A tyrosine on a helix marks one side of our site, and beyond it lie strands bearing an aspartate among aromatic rings, along with a glycine-rich loop. This surface belongs to ApaG, the Co2+/Mg2+ efflux protein from Deinococcus, and our binder is an antibody Fv. Every structure and binding outcome here is computed, not measured.

The target: MPRPAPPYQSAALPVRVTVHAQAHHLPQYSRPEGQCFAYVVRLENEDDQTWRLISRYWLITDSKGRCTEVEGEGVVGQQPLLAAGAVFVYDSFVTVPDAPARMAGHYIMENAWGERCQVEISAFRLVVDERLLN

The starting antibody: VH: QVQLVQSGAEVKKPGASVKVSCKASGYIFTGGFMNWMRQAPGQGLEWMGWINTDQGVPTYADKFQGRVTFTLDTSISTAYMELSRLRSDDTAVYYCARNTGLSPSSGYFSIWGQGTLVTVSS VL: DVVMTQSPLSLPVTLGQPASISCRSSQSVRLYRGIDRLHWYLQKPGQSPQLLIYEVSNRASGVPDRFSGSGSGTDFTLKISRVEAEDVGVYYCMQSKYLPFTFGQGTKLEIK

Here is the predicted structure of the unmutated complex.
């Protein structure tokens, strides 16, 4: 289904911000009705201009195909400013009713001129550590 | 300036319920956990549980399971704690608190509300 | 539940002298990645608690460098190199590895 163009120009900008994310199961925080995972995100600005992280979007798909969307301003209560060459690392939590699950999403970034772009976050898996099963 | 401002003191009879609010300001409300603690007069601190401010999913300490409910109103950056079937030993100062750092998974509380005294007496 | 035991529970100190508070957990609070989930709070008279030290040894913003933390696994120490009048209050350790999060009983520091 075609969608209208976003209010920002993500594809037309030469944006070199990369995102790596990985997750860790937190059995000590998990309950039978939901599995808790920490995920650590590393953003690196390989571009020559400064980008501010404005907002995040996550799509979480559990093992039964149920989707949950998370959208909000900033990350960990901040809208970090990434100068050229800067690295920003943070973590957060997610709870899913059934694992394994999949997370993917994007950030909206803004430069000094107010131009916005969408920086994709490659999907990563939320899996229970097999060693903890036996 | 990041603040957590709680609702005012309450006096309740045994068997009633109380709902305490915690409004965040100067910071982005979502993307973390709001924690609830209490402190009985002259006593130490006790963790009651938390709620994920993105998903609205609460986790309660077993001691309070079945009597406490955590909720959110993200449109006004506010968390709520409701404790039902009050007993005299629920008399305490109730606190909300959260981590404002880069690692919420570390579970420490960098900012606390001012506290809400709930007195339960016949 | 993880039991956090503080010693001493009452700590009278002369101004300008050092102070030391011990916190012991009934189970290791160290994550597999080597980060101990042990934190310290100060509750001054009539105030809500405030964070002093997070993850054993990191001072929270605005905390003077006369406060330091150390330890690992199950044994942790908070030290004040030179006690000042503003340091009066109750000090709590807390673990955040296991739910429920649990606090020590508190150590009341007073100027004698």
């Amino acid at each position: 289904m075609p969608r209208p163009a976003p209010p920002y120009q993500s594809a037309a900008l030469p944006v070199r911000v990369t995102v790596h994310a990985q997750a860790h199961h937190l059995p000590q925080y998990s309950r039978p009705e939901g599995q808790c995972f920490a995920y650590v995100v590393r953003l690196e600005n390989e571009d020559d201009q400064t980008w501010r992280l404005i907002s995040r979007y996550w799509l979480i798909t559990d093992s039964k195909g149920r989707c949950t969307e998370v959208e909000g301003e900033g990350v960990v209560g901040q809208q970090p400013l990434l100068a050229a060459g800067a690295v920003f690392v943070y973590d957060s939590f997610v709870t899913v009713p059934d694992a394994p699950a999949r997370m993917a999403g994007h950030y909206i970034m803004e430069n000094a001129w107010g131009e916005r772009c969408q920086v994709e976050i490659s999907a990563f898996r939320l899996v229970v550590d097999e060693r903890l099963l036996n | 300036q990041v603040q957590l401002v709680q609702s005012g003191a309450e006096v309740k009879k045994p068997g009633a319920s109380v709902k305490v609010s915690c409004k965040a300001s100067g910071y982005i409300f979502t993307g973390g956990f709001m924690n609830w603690m209490r402190q009985a007069p002259g006593q130490g601190l006790e963790w009651m549980g938390w709620i994920n401010t993105d998903q609205g999913v609460p986790t309660y300490a077993d001691k309070f399971q079945g009597r406490v409910t955590f909720t959110l109103d993200t449109s006004i950056s506010t968390a709520y704690m409701e404790l039902s079937r009050l007993r005299s030993d629920d008399t305490a100062v109730y606190y909300c608190a959260r981590n404002t750092g880069l690692s919420p998974s570390s579970g420490y509380f960098s900012i606390w509300g001012q506290g809400t005294l709930v007195t339960v007496s016949s | 539940d993880v039991v956090m035991t503080q010693s001493p529970l009452s700590l009278p100190v002369t101004l300008g002298q050092p102070a030391s508070i011990s916190c012991r957990s009934s189970q290791s609070v160290r994550l597999y990645r080597g980060i101990d989930r042990l934190h310290w709070y100060l509750q001054k008279p009539g105030q809500s608690p405030q964070l002093l030290i997070y993850e054993v040894s990191n001072r929270a913003s605005g905390v003077p460098d006369r406060f330091s933390g150390s330890g690992s696994g199950t044994d942790f120490t908070l030290k004040i190199s030179r006690v000042e009048a503003e340091d009066v209050g109750v000090y709590y350790c807390m673990q955040s590895k296991y739910l429920p999060f649990t606090f020590g009983q508190g150590t009341k520091l007073e100027i004698k």

Antibody residues carry HC or LC, for heavy or light chain, and unprefixed residues are the target's. Numbering runs sequentially along each chain. Every step modifies the best design so far, the incumbent.

We begin with HC I28Y/W50Q/Q55N. HC Ile28 rests against Glu73 and Gly77, HC Trp50 meets Tyr29, and HC Gln55 touches Val94 while hydrogen-bonding to the Thr95 backbone. What follows is a large predicted impairment. No reliable pose emerges, and we cannot divide the blame among the swaps.

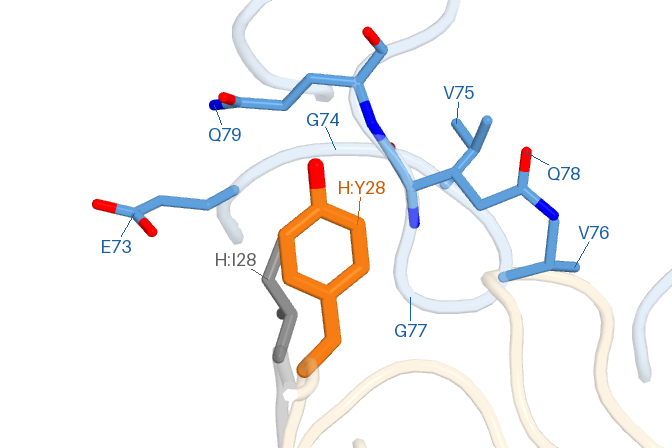
HC I28Y laid onto the earlier pose near Glu73 and Gly77, with the old side chain gray, the new orange and target residues blue. Each close-up shows one of several predicted models, with close polar atoms joined by dashes; the discussion ignores those that don't recur across predictions.

Now take HC I28R alone, replacing that same isoleucine beside Glu73 and Gly77. We would expect this variant to bind far more weakly than the incumbent. Its placement is uncertain, but perhaps this loop suits a compact nonpolar group better than a long charged one, despite the nearby glutamate.

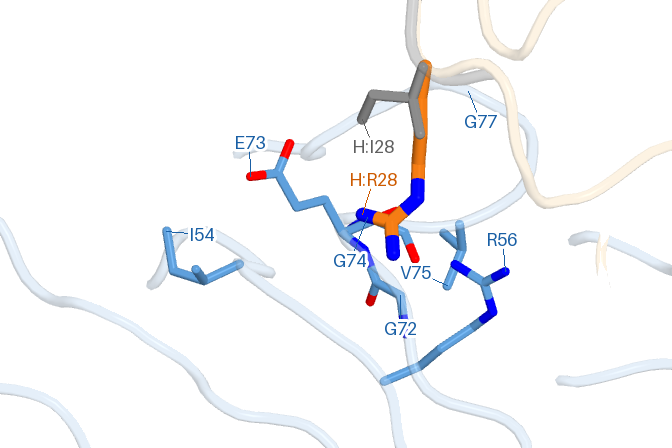
HC I28R laid onto the earlier pose, near Arg56, Glu73 and Gly77.

LC L99V shortens a leucine that lies against Tyr29. With it installed, the antibody is predicted to be an inferior binder. There is no dependable pose to inspect, though valine may simply lack the reach.

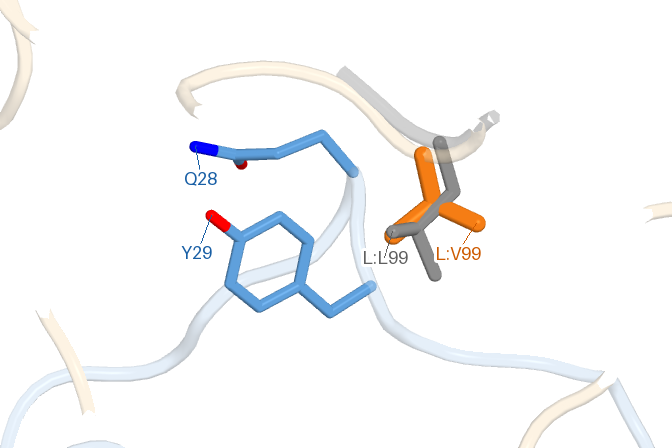
LC L99V beside Gln28 and Tyr29.

Next comes LC L31F, in the first light-chain loop, where leucine has no consistent target contact. With this swap, modelled binding improves greatly, and we have a new incumbent. The phenylalanine lies against Leu26, Gln28 and Tyr29, its broad ring probably covering surface that leucine misses. Its neighbours join in: LC Tyr32 meets Ala38 and hydrogen-bonds to Asp91, and LC Arg33 forms a salt bridge with Asp91. Some heavy-chain hydrogen bonds to Arg56 and Asp91 are lost in exchange.

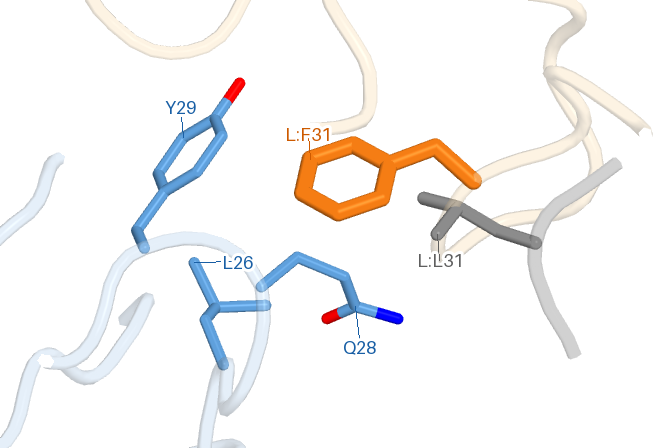
LC L31F beside Leu26, Gln28 and Tyr29.

Next door, LC Y32H replaces the tyrosine touching Leu26, Ala38 and Asp91. The computed consequence is impaired binding. Histidine only grazes Leu26, and the smaller ring presumably cannot span the distance to Asp91.

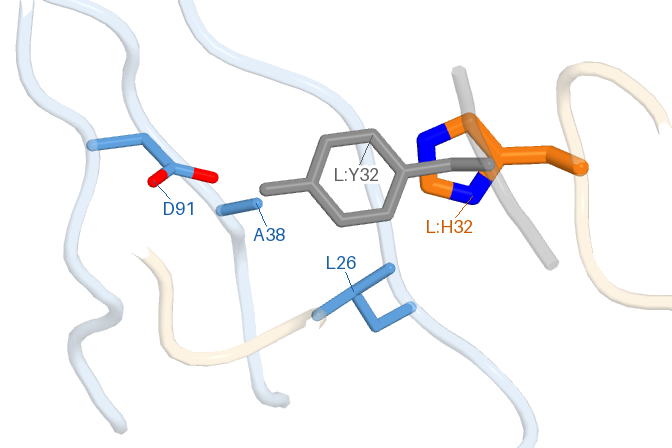
LC Y32H with Leu26, Ala38 and Asp91.

LC F31Y adds a hydroxyl to the ring lying against Leu26, Gln28 and Tyr29. We would expect much weaker binding than the incumbent's. Of those partners only Leu26 remains, and LC Tyr32 loses Ala38 and Asp91. The polar tip seems to fit poorly, disturbing the neighbouring residue too.

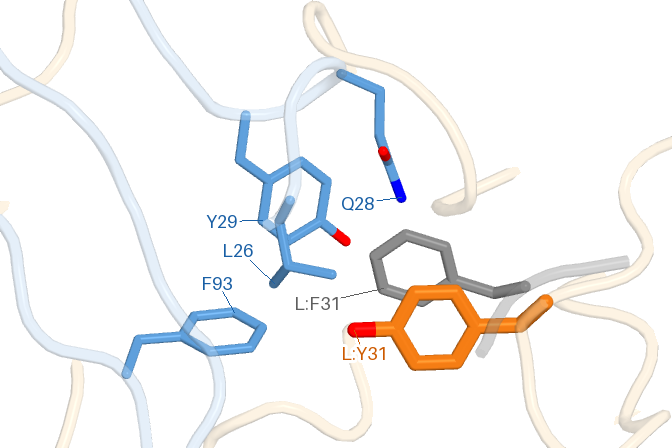
LC F31Y with Leu26, Gln28, Tyr29 and Phe93.

In the third heavy-chain loop, HC G101L replaces a glycine that brushes Val76 and Gln78. The result is predicted to be a poorer binder. Leucine merely skims Val76 and Gly77; elsewhere, LC Arg37 gains a hydrogen bond to Tyr29 and HC Gln55 loses Val94. The added bulk may restrict the loop while burying little.

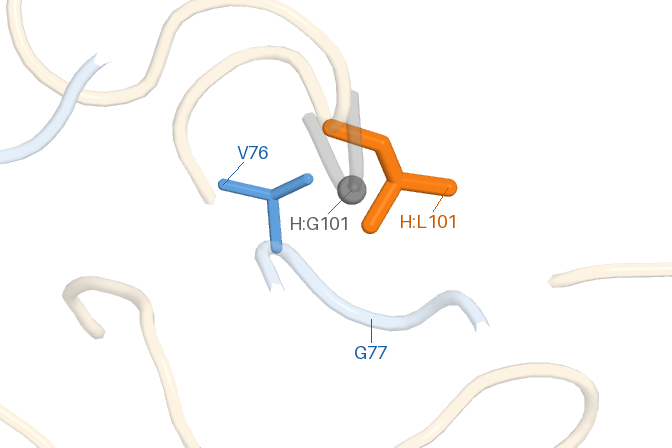
HC G101L near Val76 and Gly77.

HC G31D changes another glycine, in light contact with Arg56 and Val76. Predicted binding weakens sharply. Yet the aspartate makes a salt bridge with Arg56 and hydrogen bonds to the backbone of Val76 and Gly77, while HC Gln55 loses Val94. These contacts don't explain so large a drop; stripping water from a charge, or losing glycine's flexibility, might.

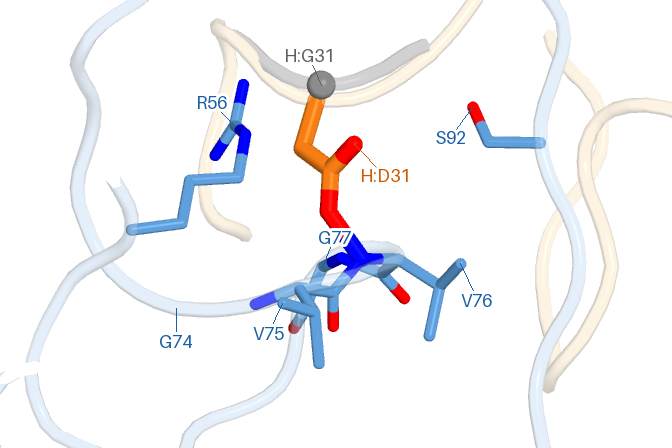
HC G31D with Arg56, Val76 and Gly77.

Our next swap is HC L102M, at a leucine just grazing Val76 and Gln78. What follows in the prediction is essentially no net effect, so the incumbent stays. Methionine reaches Phe88, HC Pro104 trades Val76 for Phe93, and HC Ser105 loses Phe93. Gains and losses apparently cancel.

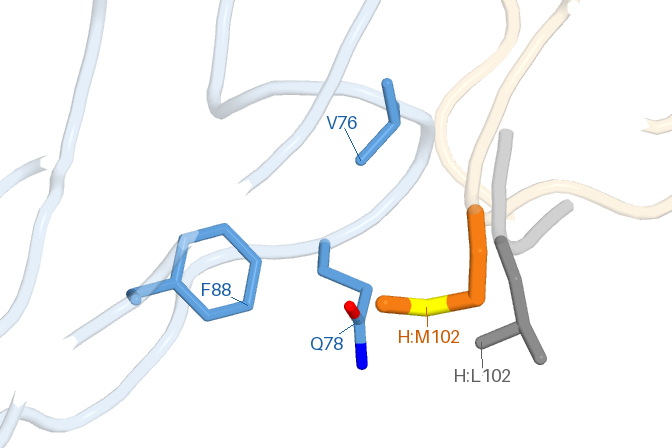
HC L102M with Val76, Gln78 and Phe88.

HC Q55E puts a charge where glutamine meets Val94 and the Thr95 backbone. We would expect this variant to bind more weakly. Both contacts survive, so they offer no explanation, though a carboxylate generally costs more to bury than an amide.

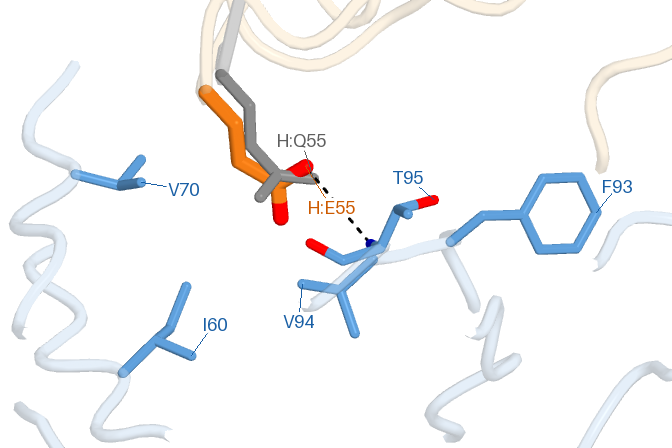
HC Q55E beside Val94 and Thr95.

Now combine HC G31T/D54P with LC F31Y. The glycine skims Arg56 and Val76, the aspartate pairs with Arg56 and touches Val70, and the phenylalanine covers Leu26, Gln28 and Tyr29. With these installed, we get a far inferior predicted binder, with no trustworthy pose. LC F31Y is already harmful alone, and removing the salt bridge may compound that.

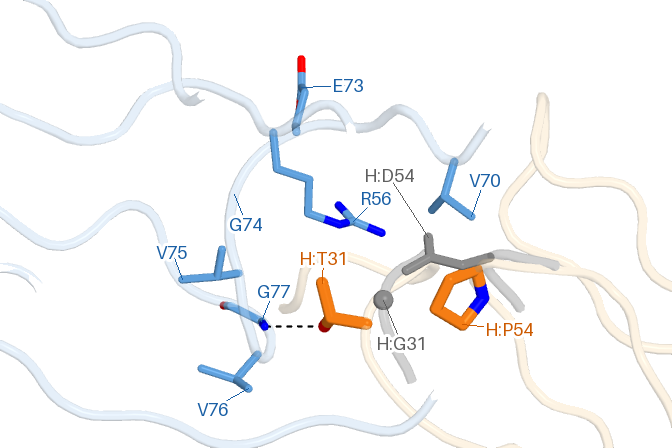
HC G31T/D54P near Arg56, Val70 and Val76.

LC R33S removes the arginine paired with Asp91. With it, computed binding weakens. Serine finds no lasting partner, and LC Tyr32 also loses its bond to Asp91. New hydrogen bonds, from HC Asn52 to the Phe93 backbone and LC Arg37 to Tyr29, apparently cannot compensate.

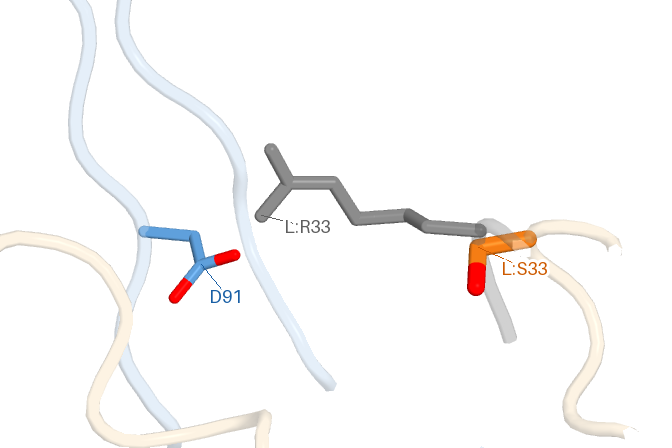
LC R33S with Asp91.

This step joins HC G31W to LC K97W/L99M. The glycine sits lightly by Arg56 and Val76, the lysine rests on Gln28, and the leucine on Tyr29. A severe predicted impairment follows. The pose is unresolved; crowding by the tryptophans is plausible, but no swap is isolated.

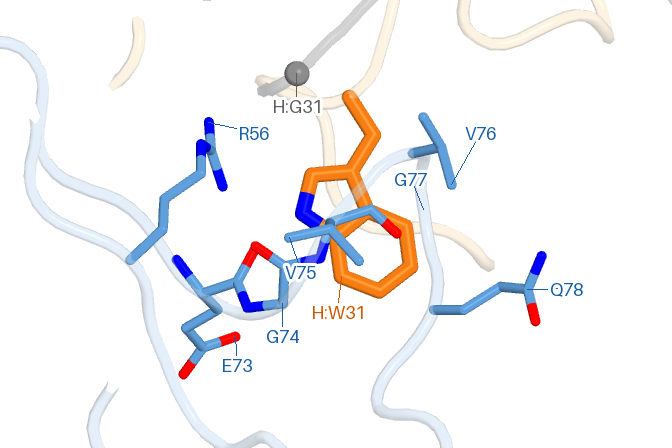
HC G31W laid onto the earlier pose, near Arg56 and Val76.

Consider HC F33L with LC K97A/L99I, where the old residues touch Phe93, Gln28 and Tyr29 respectively. We would expect tighter binding, and this becomes the incumbent. HC Leu33 keeps Phe93, the backbones of LC Ala97 and LC Ile99 hydrogen-bond to Gln28, and the isoleucine touches both Tyr29 and Arg31. Elsewhere, hydrogen bonds form to Arg56, Phe93 and Tyr29, though HC Trp50 loses Phe93. The loops may settle more snugly, but credit belongs to the set.

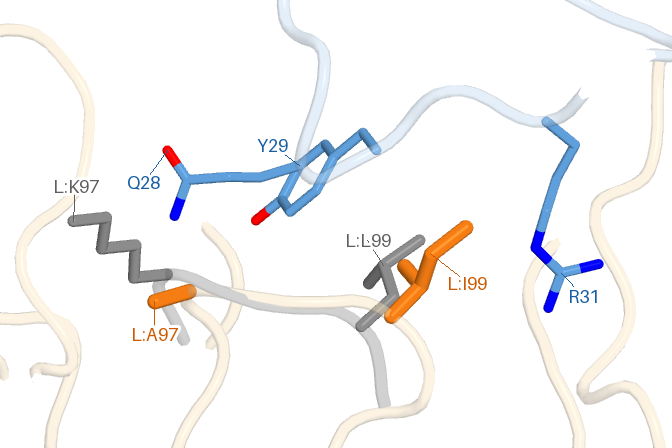
LC K97A/L99I with Gln28, Tyr29 and Arg31.

HC P104A replaces a proline resting on Val76. With alanine installed, the antibody is modelled as a superior binder, and we carry it forward. Alanine touches Ser92 and hydrogen-bonds through its backbone to Asp91. HC Trp50 regains Phe93, while LC Ile99 loses its backbone bond to Gln28. Proline has no amide hydrogen to donate, so supplying one probably helps the loop engage this strand.

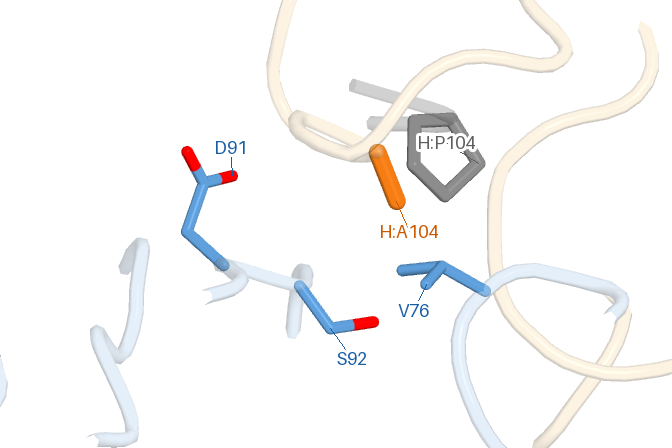
HC P104A near Val76, Asp91 and Ser92, with the old binder laid onto the new pose.

LC F31T/R37F/I99E changes the ring on Leu26, Gln28 and Tyr29, the arginine bonded to Tyr29, and the isoleucine against Tyr29 and Arg31. Predicted binding weakens. Glutamate gains a salt bridge with Arg31, but threonine scarcely reaches Gln28 and phenylalanine finds no stable contact. Together, the swaps probably give up too much around Tyr29.

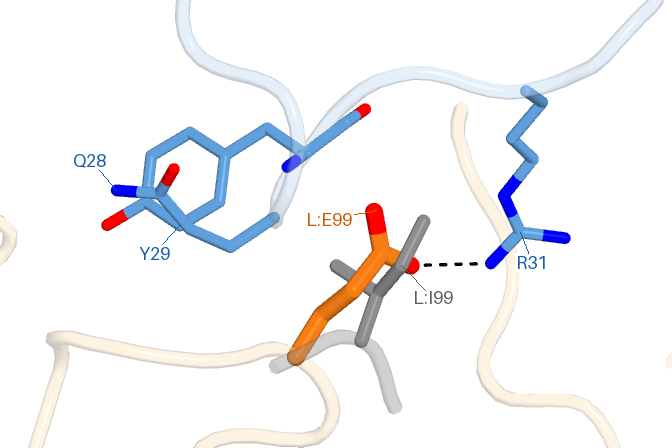
LC I99E with Gln28, Tyr29 and Arg31.

HC Y27N replaces a tyrosine that lies on Gly77 and hydrogen-bonds to the Val76 backbone. The computed effect is negligible, and the incumbent stays. Asparagine only brushes Gly77, suggesting that the tyrosine's contacts contribute little overall.

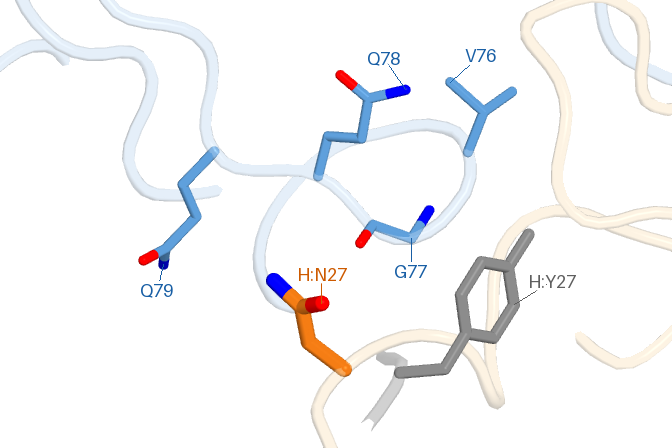
HC Y27N near Val76 and Gly77.

Our best design, then, carries HC F33L/P104A and LC L31F/K97A/L99I, and is predicted to bind far better than the start.

Its sequence: VH: QVQLVQSGAEVKKPGASVKVSCKASGYIFTGGLMNWMRQAPGQGLEWMGWINTDQGVPTYADKFQGRVTFTLDTSISTAYMELSRLRSDDTAVYYCARNTGLSASSGYFSIWGQGTLVTVSS VL: DVVMTQSPLSLPVTLGQPASISCRSSQSVRFYRGIDRLHWYLQKPGQSPQLLIYEVSNRASGVPDRFSGSGSGTDFTLKISRVEAEDVGVYYCMQSAYIPFTFGQGTKLEIK

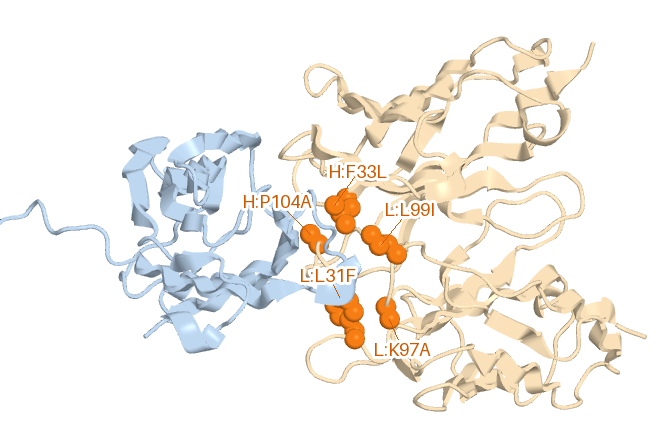
The whole final complex, with the target pale blue, the binder pale orange and side chains differing from the start as orange spheres.

So what does this target want? Around Leu26, Gln28 and Tyr29, the predictions favor nonpolar cover: phenylalanine at LC 31, and leucine over valine at LC 99, or isoleucine there together with LC Ala97 and HC Leu33. Along the Asp91 strand, they favor alanine at HC 104, with its backbone free to hydrogen-bond. They also favor keeping LC Tyr32 and LC Arg33, which meet Asp91 when tested but His24 in the final model, along with nonpolar HC Ile28, neutral HC Gln55, and glycines at HC 31 and HC 101. HC 27 and HC 102 each tolerate the swap tried.

They disfavor a hydroxyl on the LC 31 ring, arginine at HC 28, and acids at HC 31 or HC 55, even where a new charge finds a partner.